# Designing a Minibinder for a Luciferase Domain-Containing Protein

The target is a luciferase domain-containing protein from *Capsulimonas*, and the binder is a 63-residue minibinder. Both are numbered sequentially along the chains shown.

Target sequence: MFRFVTTHLQFLGKVPGLVHVFEAVLILESTLLHRPRLAAIRQVRQEALSWPGVTQRANEHGGTRFDLGRREIGHMHGNGLVDILFTKAIRDEVISAGAAEQHHLYPKSNWVSLFLQNEDDARTAAALLRRNYERLKAL

Starting binder sequence: MTFAEQFAEYLRRAGDNPELYKVGFYSPETKRIYYYYKGEDEPDPEGNYISYDEFVEAMRAAA

Computed backbone of the complex, before any changes:
């Protein structure tokens, strides 16, 4: 099951528009079945978009991407998975502190992942996105 | 300055350590420079990346 999903995620990225259909299904599942998760997703989006210069766009692998200009702050899928690309040092610190986990597809990378299920997860995700926002703004 | 040297300088400015990574490579399909830890046997194009346009802008501003 897990490998089947990861293999098809790669394929979804290569067919125009198909990844957005998959992401729409994830959004619908969260909307219908997981109300605390939906609230957490809305909280993270609202907070990130309140920061000066932050915009959102459709993420190429589905979901929403938060940008500061041409720099990706992070992205969030409809099922509440938040992915953030840090430097090596920050990635290691964040994982060591237990605030997020290594990316399940790219564990040997600077990506971290956090799955939103409740308000506490939303606060953690917003703090991590804010940290990356401040780092990128200082460049 | 070579591409490798420019890429290393970009990473240092971004607060990262370029000695941890292979020299980045450009994907014209995605307009991204991908980079991976030294010692990885199988680079993943969806791993670490930066926008090529951001890279060019940052290196121009530093000149």

All structures and binding effects described here are computed by a model, not measured in a laboratory.

## Round 1: Positions 14, 15, 44 and 57

What happens to the starting design with phenylalanine in place of Ala14 at the end of helix 1, lysine in place of Gly15 just after it, glutamate in place of Asp44 in a loop, and glutamine in place of Glu57 in helix 2?

Predicted affinity is far lower, and the starting design remains the running best. Ala14 had rested against the target's Leu139, with its backbone hydrogen-bonded to target Arg135, while Asp44 lay against target Tyr106. Gly15 and Glu57 made only slight contact. The model now finds no binding arrangement it trusts. Phenylalanine's bulk may be hard to fit at position 14, but the four mutations can't be separated.

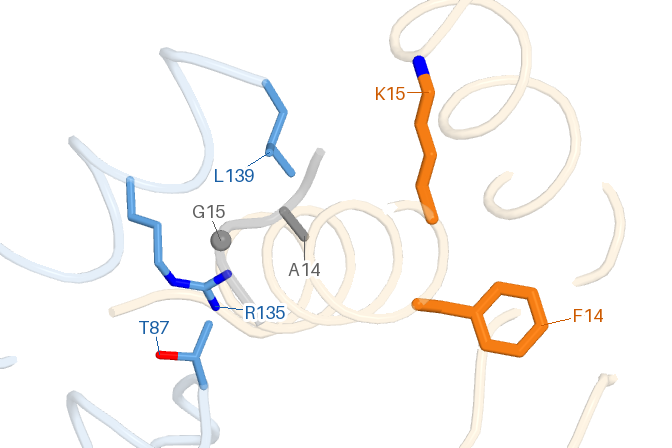
Phenylalanine in place of Ala14 and lysine in place of Gly15, laid onto the earlier pose, with target Thr87, Arg135 and Leu139; old side chains are gray, new ones orange and target residues blue. Each close-up shows one of several predicted models, with close polar atoms joined by dashes; only those that persist from model to model count as bonds in the text.

## Round 2: Positions 13, 32, 46 and 48

Can the running best take glutamate in place of Arg13 in helix 1, leucine in place of Arg32 in strand 2, alanine in place of Glu46 in a loop, and serine in place of Asn48 in strand 3?

The set is predicted to be strongly deleterious, so none of it is kept. Arg32 had formed a salt bridge with the target's Glu60, Glu46 had hydrogen-bonded to target His61 and Tyr106, and Asn48 had bonded to the backbone of target Asn110. No reliable pose survives to show what replaces them. Uncharged leucine can't form Arg32's salt bridge, which probably contributes, though the blame may be shared.

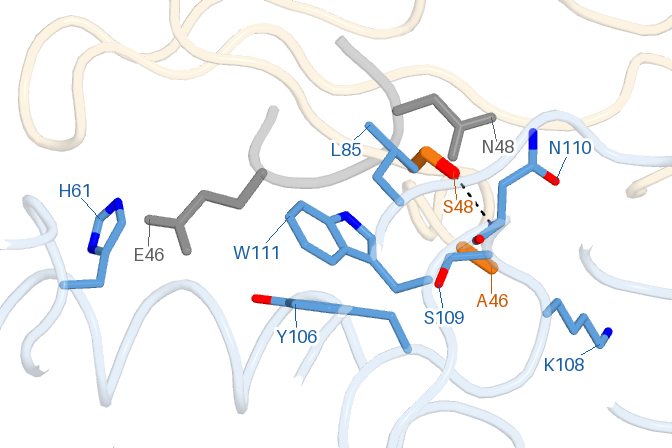
Serine in place of Asn48 and alanine in place of Glu46, near target His61, Leu85, Tyr106, Lys108, Ser109, Asn110 and Trp111.

## Round 3: Position 54

What does lysine do in place of Glu54, in helix 2?

This single mutation is predicted to destabilize the complex severely, and the running best is unchanged. Glu54 had lain against the target's Arg70 and Arg71 and formed a salt bridge with Arg71. With lysine, the predicted pose is no longer dependable. The likely reason is charge: lysine brings a positive group to a positive patch, where glutamate had offered an opposite one.

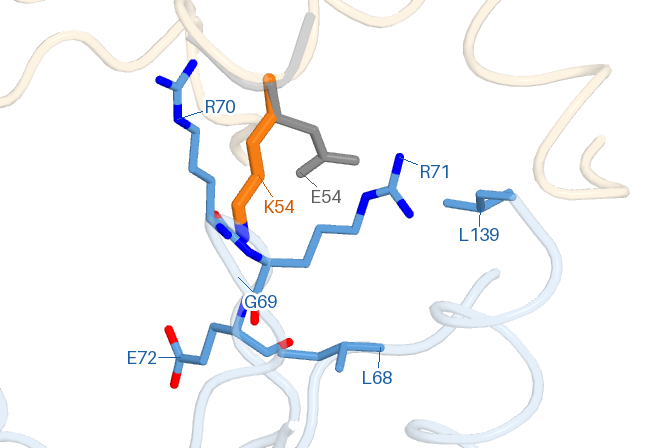
Lysine in place of Glu54, laid onto the earlier pose, with target Leu68, Gly69, Arg70, Arg71, Glu72 and Leu139.

## Round 4: Positions 2, 42, 47 and 48

How does the running best respond to serine in place of Thr2 near the start of the chain, aspartate in place of Glu42 and proline in place of Gly47, both in loops, and aspartate in place of Asn48 in strand 3?

A large predicted loss follows, and all four mutations are dropped. Thr2 and Glu42 had no steady contact with the target. Gly47's backbone had hydrogen-bonded to target Trp111, and Asn48 had both packed against target Asn110 and bonded to its backbone. The model can't place this variant confidently. Adding a charge at position 48 may be unwelcome, but the proline is an equally open suspect.

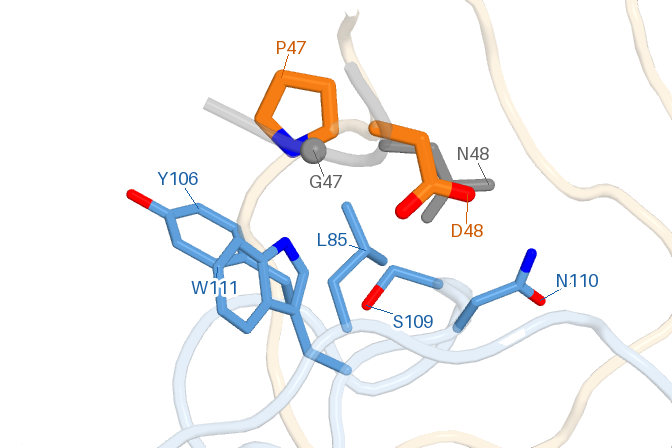
Aspartate in place of Asn48 and proline in place of Gly47, laid onto the earlier pose, with target Leu85, Tyr106, Ser109, Asn110 and Trp111.

## Round 5: Position 20

Is a greasy side chain the best choice at position 20, or would aspartate in place of Leu20, in a loop, do better?

Aspartate is predicted to be beneficial, and it becomes part of the running best. Both residues lie against the target's Lys88, so the contact persists while its chemistry changes: a negative side chain probably suits a positive lysine better than leucine does. Elsewhere the picture is mixed. The binder's Asp53 gains a salt bridge with target Arg70, while Glu54 loses its salt bridge with target Arg71 and Tyr49 its hydrogen bond to target Glu72.

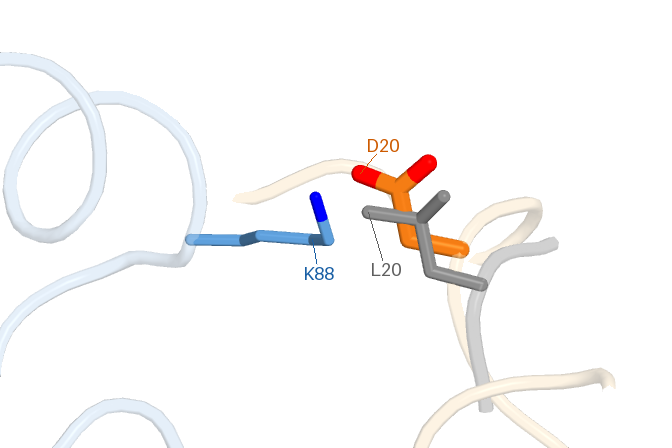
Aspartate in place of Leu20, beside target Lys88.

## Round 6: Position 13

Does it matter if glutamine takes the place of Arg13, in helix 1?

It does, according to the model: predicted affinity is lower, and Arg13 stays. Yet both side chains only graze the target's Leu139, and no other contact is listed as changing. The contacts therefore don't explain the loss.

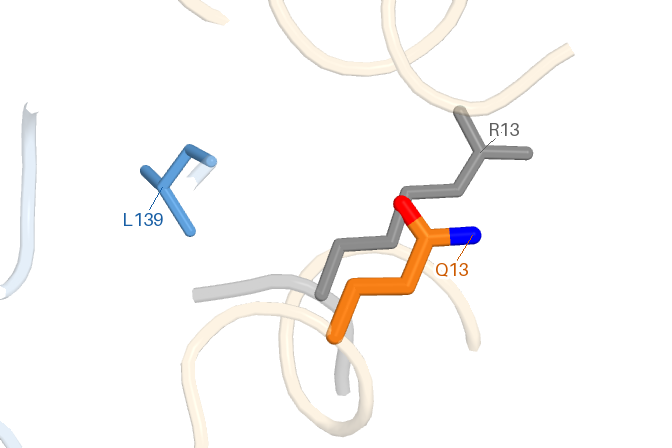
Glutamine in place of Arg13, near target Leu139.

## Round 7: Position 22

Could glutamate in place of Lys22, in a loop, change anything if neither residue steadily touches the target?

Yes, the mutation is predicted to be helpful, and the running best now carries it alongside Asp20. The contacts that change are elsewhere. The binder's Glu42 gains a backbone hydrogen bond to the target's Lys108, and Asp44 now packs against that lysine, while Glu46 gives up its hydrogen bond and packing with target Tyr106. Swapping positive for negative charge may suit the lysines on this side of the target, though without direct contact that is only a tentative reading.

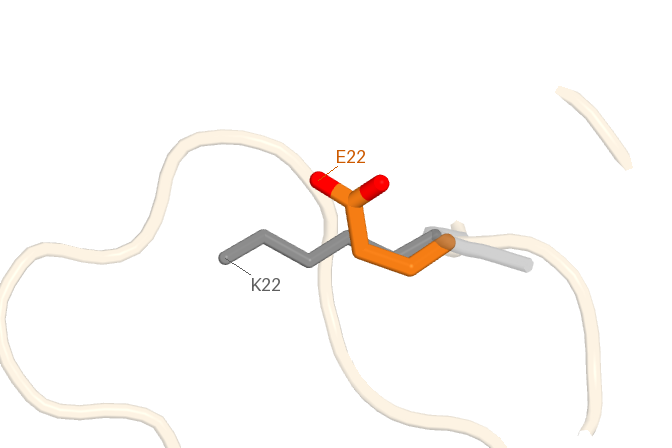
Glutamate in place of Lys22, with no target residue close enough to be drawn.

## Round 8: Positions 44, 46, 47 and 57

What if one loop is changed at three places, with methionine in place of Asp44, tryptophan in place of Glu46 and serine in place of Gly47, while glutamine replaces Glu57 in helix 2?

Together these are predicted to stabilize the complex, and all four join the running best. Asp44 had touched the target's Tyr106 and Lys108; Met44 reaches Tyr106, Pro107 and Lys108, perhaps because its longer, nonpolar side chain suits that surface. Ser47 adds packing on Tyr106 and keeps the backbone hydrogen bond to target Trp111. Gln57 hydrogen-bonds to target Arg70, whereas Trp46 makes little contact. Glu54's salt bridge with target Arg71 and Tyr49's bond to target Glu72 also return, though Ala14, Asp16 and Tyr21 each lose a hydrogen bond. The gain belongs to the set, not to any one member.

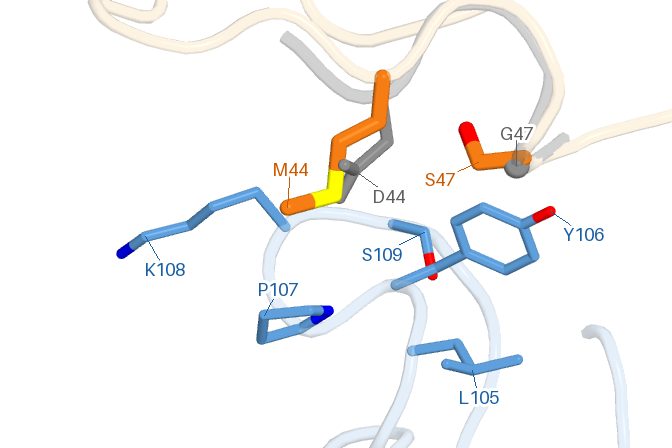
Methionine in place of Asp44 and serine in place of Gly47, near target Leu105, Tyr106, Pro107, Lys108 and Ser109.

## Round 9: Position 54

Would an aromatic ring serve helix 2 better, with tyrosine in place of Glu54?

Predicted affinity drops sharply, and glutamate is retained. Glu54 had packed against the target's Arg71 and formed a salt bridge with it. Tyrosine leaves the model without a convincing pose. Its side chain is normally uncharged, so it can't replace that salt bridge, which is a plausible reason for the loss.

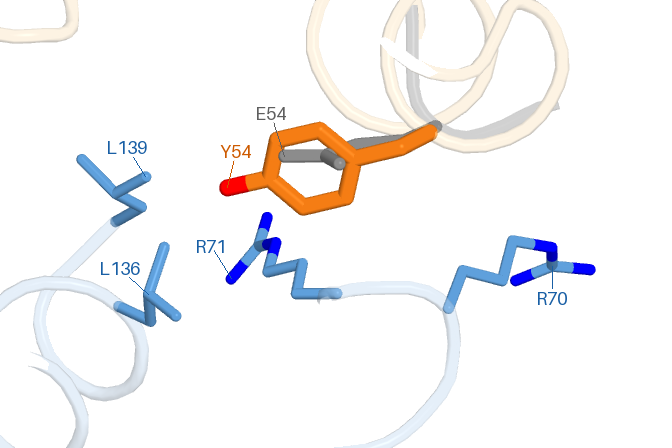
Tyrosine in place of Glu54, laid onto the earlier pose, with target Arg70, Arg71, Leu136 and Leu139.

## Round 10: Positions 32, 35, 37 and 53

How much can the middle of the binder change, with valine in place of Arg32 and aspartate in place of Tyr35, both in strand 2, glutamine in place of Tyr37 in the loop after it, and leucine in place of Asp53 in helix 2?

Too much is lost here: the combination is predicted to be highly deleterious and is not adopted. Tyr37 had packed against the target's Lys88, Lys108, Ser109 and Asn110, with hydrogen bonds to the last two. Arg32 had held its salt bridge with target Glu60, while Tyr35 and Asp53 touched the target only lightly. No trustworthy pose remains. Losing Tyr37's large aromatic surface may hurt, but the group doesn't isolate it.

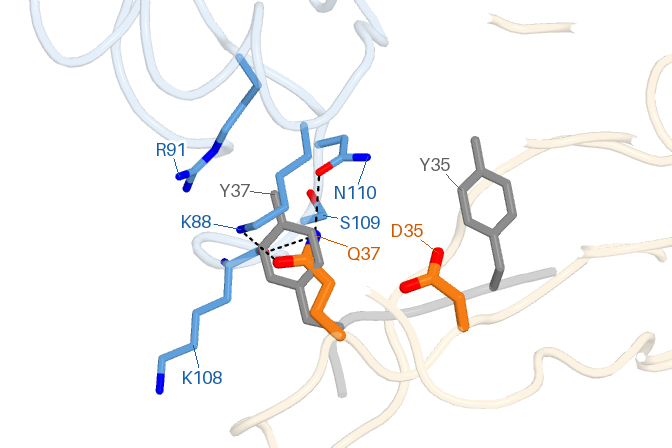
Glutamine in place of Tyr37 and aspartate in place of Tyr35, near target Lys88, Arg91, Lys108, Ser109 and Asn110.

## Round 11: Positions 36, 37, 44 and 57

What follows from phenylalanine in place of Tyr36 and proline in place of Tyr37, with aspartate in place of Met44 and glutamate in place of Gln57 restoring two starting residues?

The model predicts a large loss of affinity, so the running best stands. This time the contacts can be read. Pro37 only brushes the target's Lys108, having lost the broad packing and hydrogen bonds of Tyr37. Asp44 keeps target Tyr106 but not Pro107 or Lys108. Residue 36 has no steady contact either way, and Glu57 actually forms a salt bridge with target Arg70. Proline's much smaller side chain is a likely contributor, not a proven sole cause.

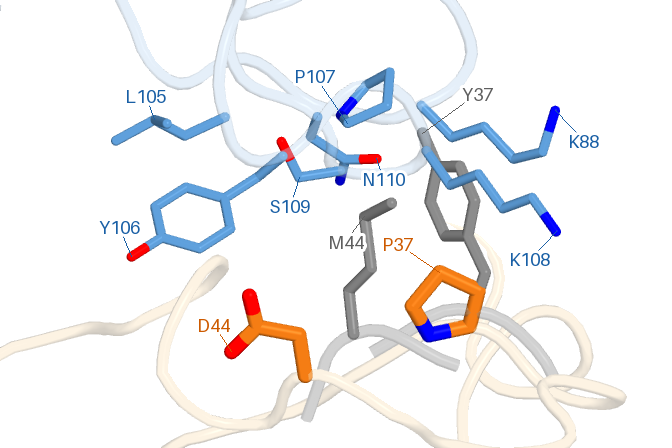
Proline in place of Tyr37 and aspartate in place of Met44, near target Lys88, Leu105, Tyr106, Pro107, Lys108, Ser109 and Asn110.

## Round 12: Position 54

If neither lysine nor tyrosine suits helix 2 here, what about methionine in place of Glu54?

Methionine is also predicted to be very harmful, and the running best keeps Glu54. The original side chain paired its negative charge with the target's positive Arg71. Methionine has no charge to offer, and the model again lacks a credible pose. The same inference covers all three replacements: this spot appears to need a negative charge.

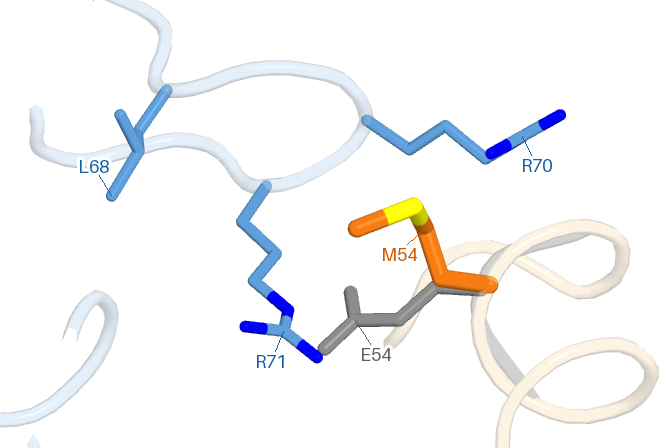
Methionine in place of Glu54, laid onto the earlier pose, with target Leu68, Arg70 and Arg71.

## Round 13: Position 47

Serine and asparagine are both polar, so can asparagine stand in place of Ser47 in the loop?

Not without a heavy predicted cost, and Ser47 remains. The backbone hydrogen bond to the target's Trp111 survives, but position 47 no longer packs against target Tyr106. Nearby, Met44 loses its contacts with target Pro107 and Lys108. Asparagine's larger side chain may disturb this tight stretch of loop.

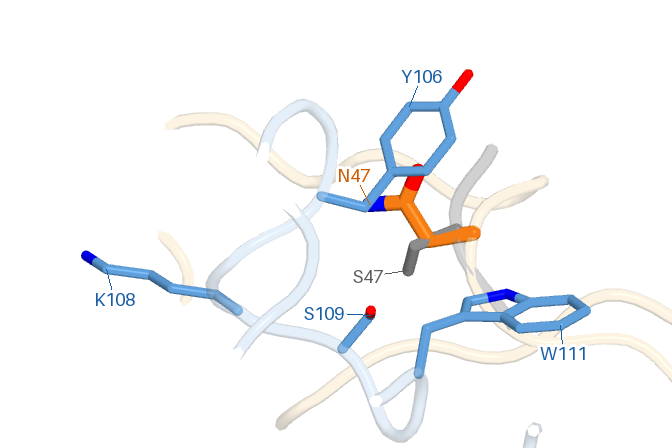
Asparagine in place of Ser47, near target Tyr106, Lys108, Ser109 and Trp111.

## Round 14: Position 35

How much depends on a residue that makes only slight contact, when asparagine takes the place of Tyr35 in strand 2?

A great deal, it seems: the mutation is predicted to destabilize the complex strongly, and it is rejected. Tyr35 had only skimmed the target's Asn110, yet the model loses confidence in the pose without it. So small a contact doesn't account for so large an effect. The aromatic ring may matter within the binder itself, but the contacts can't confirm that.

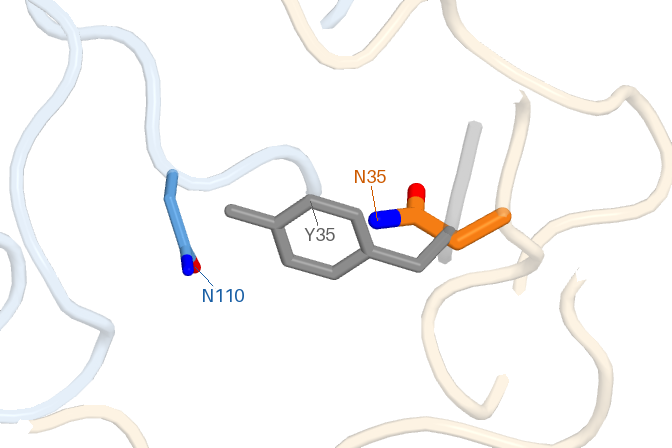
Asparagine in place of Tyr35, near target Asn110.

## Round 15: Positions 35, 49, 53 and 57

Would more hydrophobic surface help, with tryptophan in place of Tyr35 in strand 2, phenylalanine in place of Tyr49 in strand 3, and leucine in place of both Asp53 and Gln57 in helix 2?

This combination brings another large predicted loss, and the running best is unaltered. Tyr49 had packed against the target's Trp111 and hydrogen-bonded to target Glu72; Gln57 had bonded to target Arg70. Phenylalanine and leucine have no polar side-chain group to keep those bonds, a reasonable partial explanation. With no firm pose and four mutations at once, nothing finer can be said.

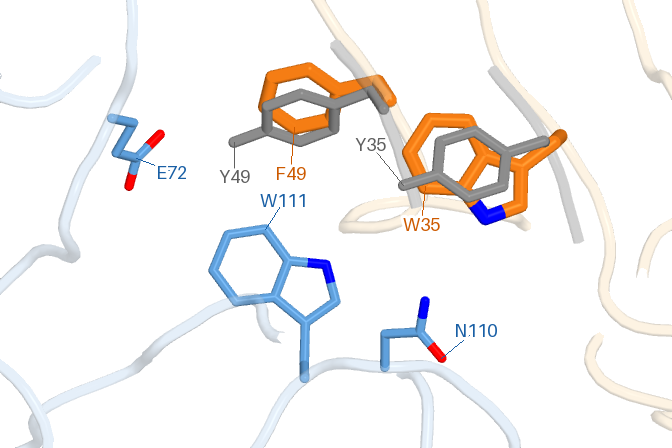
Phenylalanine in place of Tyr49 and tryptophan in place of Tyr35, laid onto the earlier pose, with target Glu72, Asn110 and Trp111.

## Round 16: Positions 16, 40, 49 and 54

What becomes of the running best with phenylalanine in place of Asp16 and aspartate in place of Glu40, both in loops, phenylalanine in place of Tyr49 in strand 3, and lysine in place of Glu54 in helix 2?

Predicted affinity is again far lower, and nothing is carried forward. Asp16 had rested on the target's Thr87 and Glu40 on target Lys108, while Tyr49 and Glu54 had bonded to target Glu72 and Arg71. The pose is now unreliable. Lysine at position 54 was strongly unfavorable alone in the starting design, so its positive charge probably contributes here; the others remain unresolved.

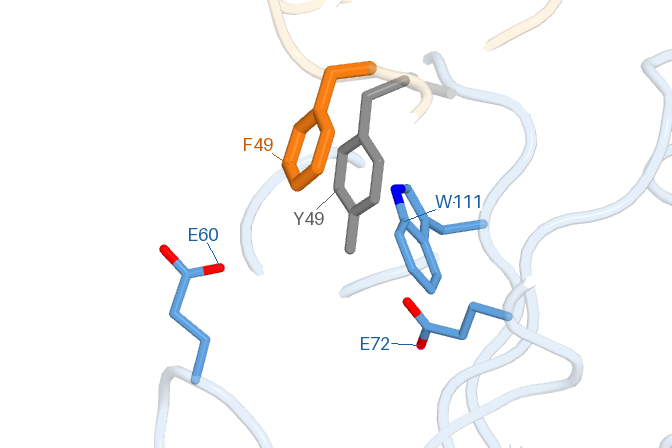
Phenylalanine in place of Tyr49, laid onto the earlier pose, with target Glu60, Glu72 and Trp111.

## Round 17: Positions 32, 44, 48 and 57

Does more negative charge help, with glutamate in place of Arg32, aspartate in place of both Met44 and Asn48, and alanine in place of Gln57?

As a set, these are predicted to be severely deleterious, and the running best holds. Arg32 had paired with the target's Glu60, so glutamate there would set like charges against each other, a likely part of the problem. Asn48 had packed on target Leu85 and Asn110 and bonded to the latter's backbone, Met44 had covered target Tyr106, Pro107 and Lys108, and Gln57 had bonded to target Arg70. The model offers no sound pose in their place.

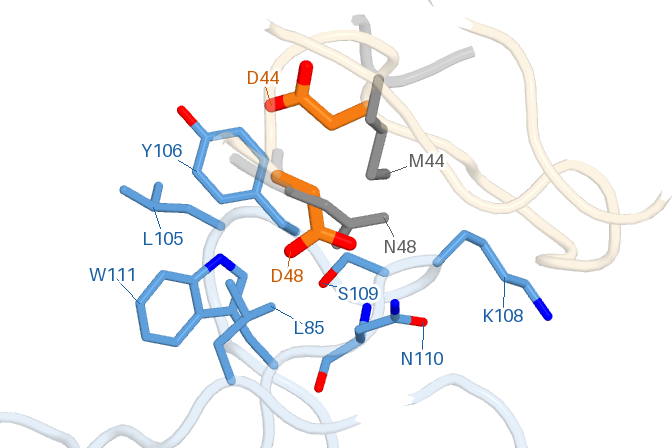
Aspartate in place of both Asn48 and Met44, laid onto the earlier pose, with target Leu85, Leu105, Tyr106, Lys108, Ser109, Asn110 and Trp111.

## Round 18: Position 49

What if isoleucine alone takes the place of Tyr49, in strand 3?

The predicted loss is large, and tyrosine stays. Isoleucine gives up both the packing on the target's Trp111 and the hydrogen bond to target Glu72, keeping only a faint touch on target Leu85. New contacts elsewhere, including a salt bridge between the binder's Glu40 and target Lys108, don't make up for it. Isoleucine has neither an aromatic ring nor a polar group, which fits the result.

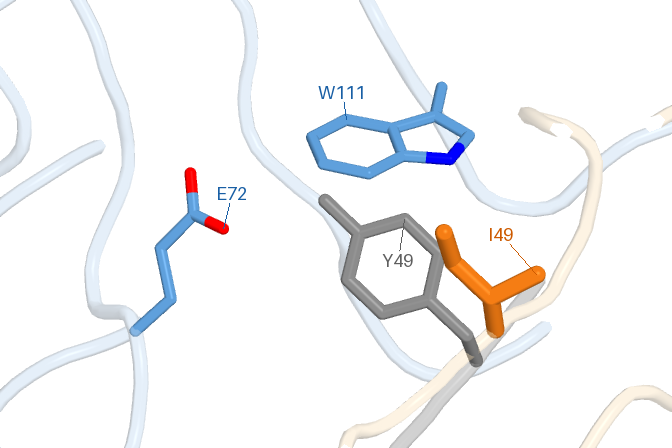
Isoleucine in place of Tyr49, near target Glu72 and Trp111.

## Round 19: Position 44

Can phenylalanine, also hydrophobic, take the place of Met44 in the loop?

It is predicted to be deleterious, though less drastically than many mutations above, and Met44 is kept. Phenylalanine loses steady contact with the target, where methionine had touched Tyr106, Pro107 and Lys108. The binder's Pro43 and Trp46 now pack on target Tyr106 and Glu40 pairs with target Lys108, but Ser47 leaves Tyr106. The rigid, bulky ring may simply fit this surface less well.

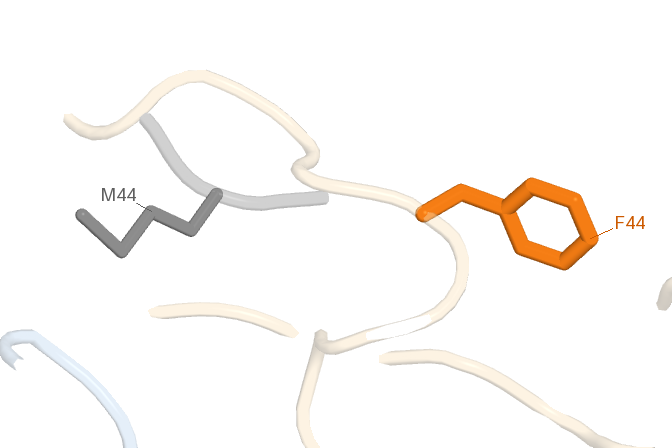
Phenylalanine in place of Met44, with the old binder laid onto the new pose and no target residue close enough to be drawn.

## The Best Design and What This Target Wants

The overall best is the design reached in Round 8, with Asp20, Glu22, Met44, Trp46, Ser47 and Gln57. Its predicted affinity is far higher than that of the starting design.

Final binder sequence: MTFAEQFAEYLRRAGDNPEDYEVGFYSPETKRIYYYYKGEDEPMPWSNYISYDEFVQAMRAAA

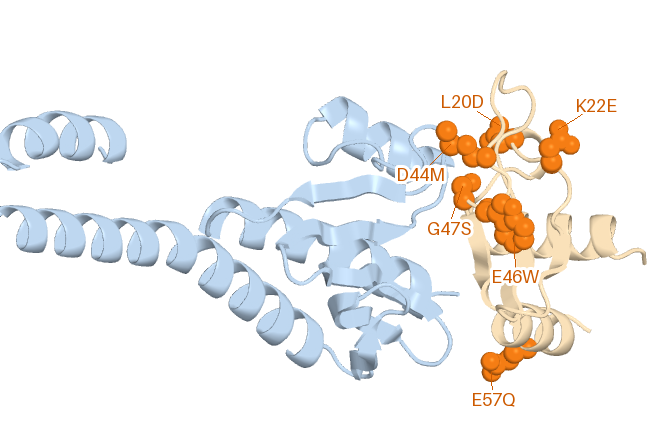
The whole final complex, with the target pale blue, the binder pale orange, and side chains that differ from the start shown as orange spheres.

The predictions favor a binder that answers the target's charges. Position 54 wants a negative side chain facing target Arg71: lysine, tyrosine and methionine each fail there alone. Aspartate at position 20 suits target Lys88 better than leucine does, and glutamate is preferred to lysine at position 22, although no direct contact explains why. Arg32, opposite target Glu60, looks worth keeping, but it was only ever changed within groups.

Aromatic residues matter too. Tyr49 combines packing on target Trp111 with a hydrogen bond to target Glu72, and isoleucine is a poor substitute; phenylalanine appeared only in losing groups. Tyr37 has the broadest contacts, and both groups that replaced it fared badly. Tyr35 should stay despite its slight contact, as should Arg13, for reasons the contacts don't reveal.

In the loop facing target Tyr106, the predictions favor a flexible, nonpolar methionine at 44 over phenylalanine, and a small serine at 47 over asparagine. Methionine's advantage over aspartate is less certain, because those swaps always came with others. Asn48 is best left alone, since serine and aspartate there featured only in losing sets. Position 57 is the least settled: glutamine can bond to target Arg70, but so can glutamate, and neither was tested by itself.

Above all, avoid positive or uncharged side chains against target Arg71, and avoid trading away Tyr49's mix of ring and polar group for plain hydrophobic bulk.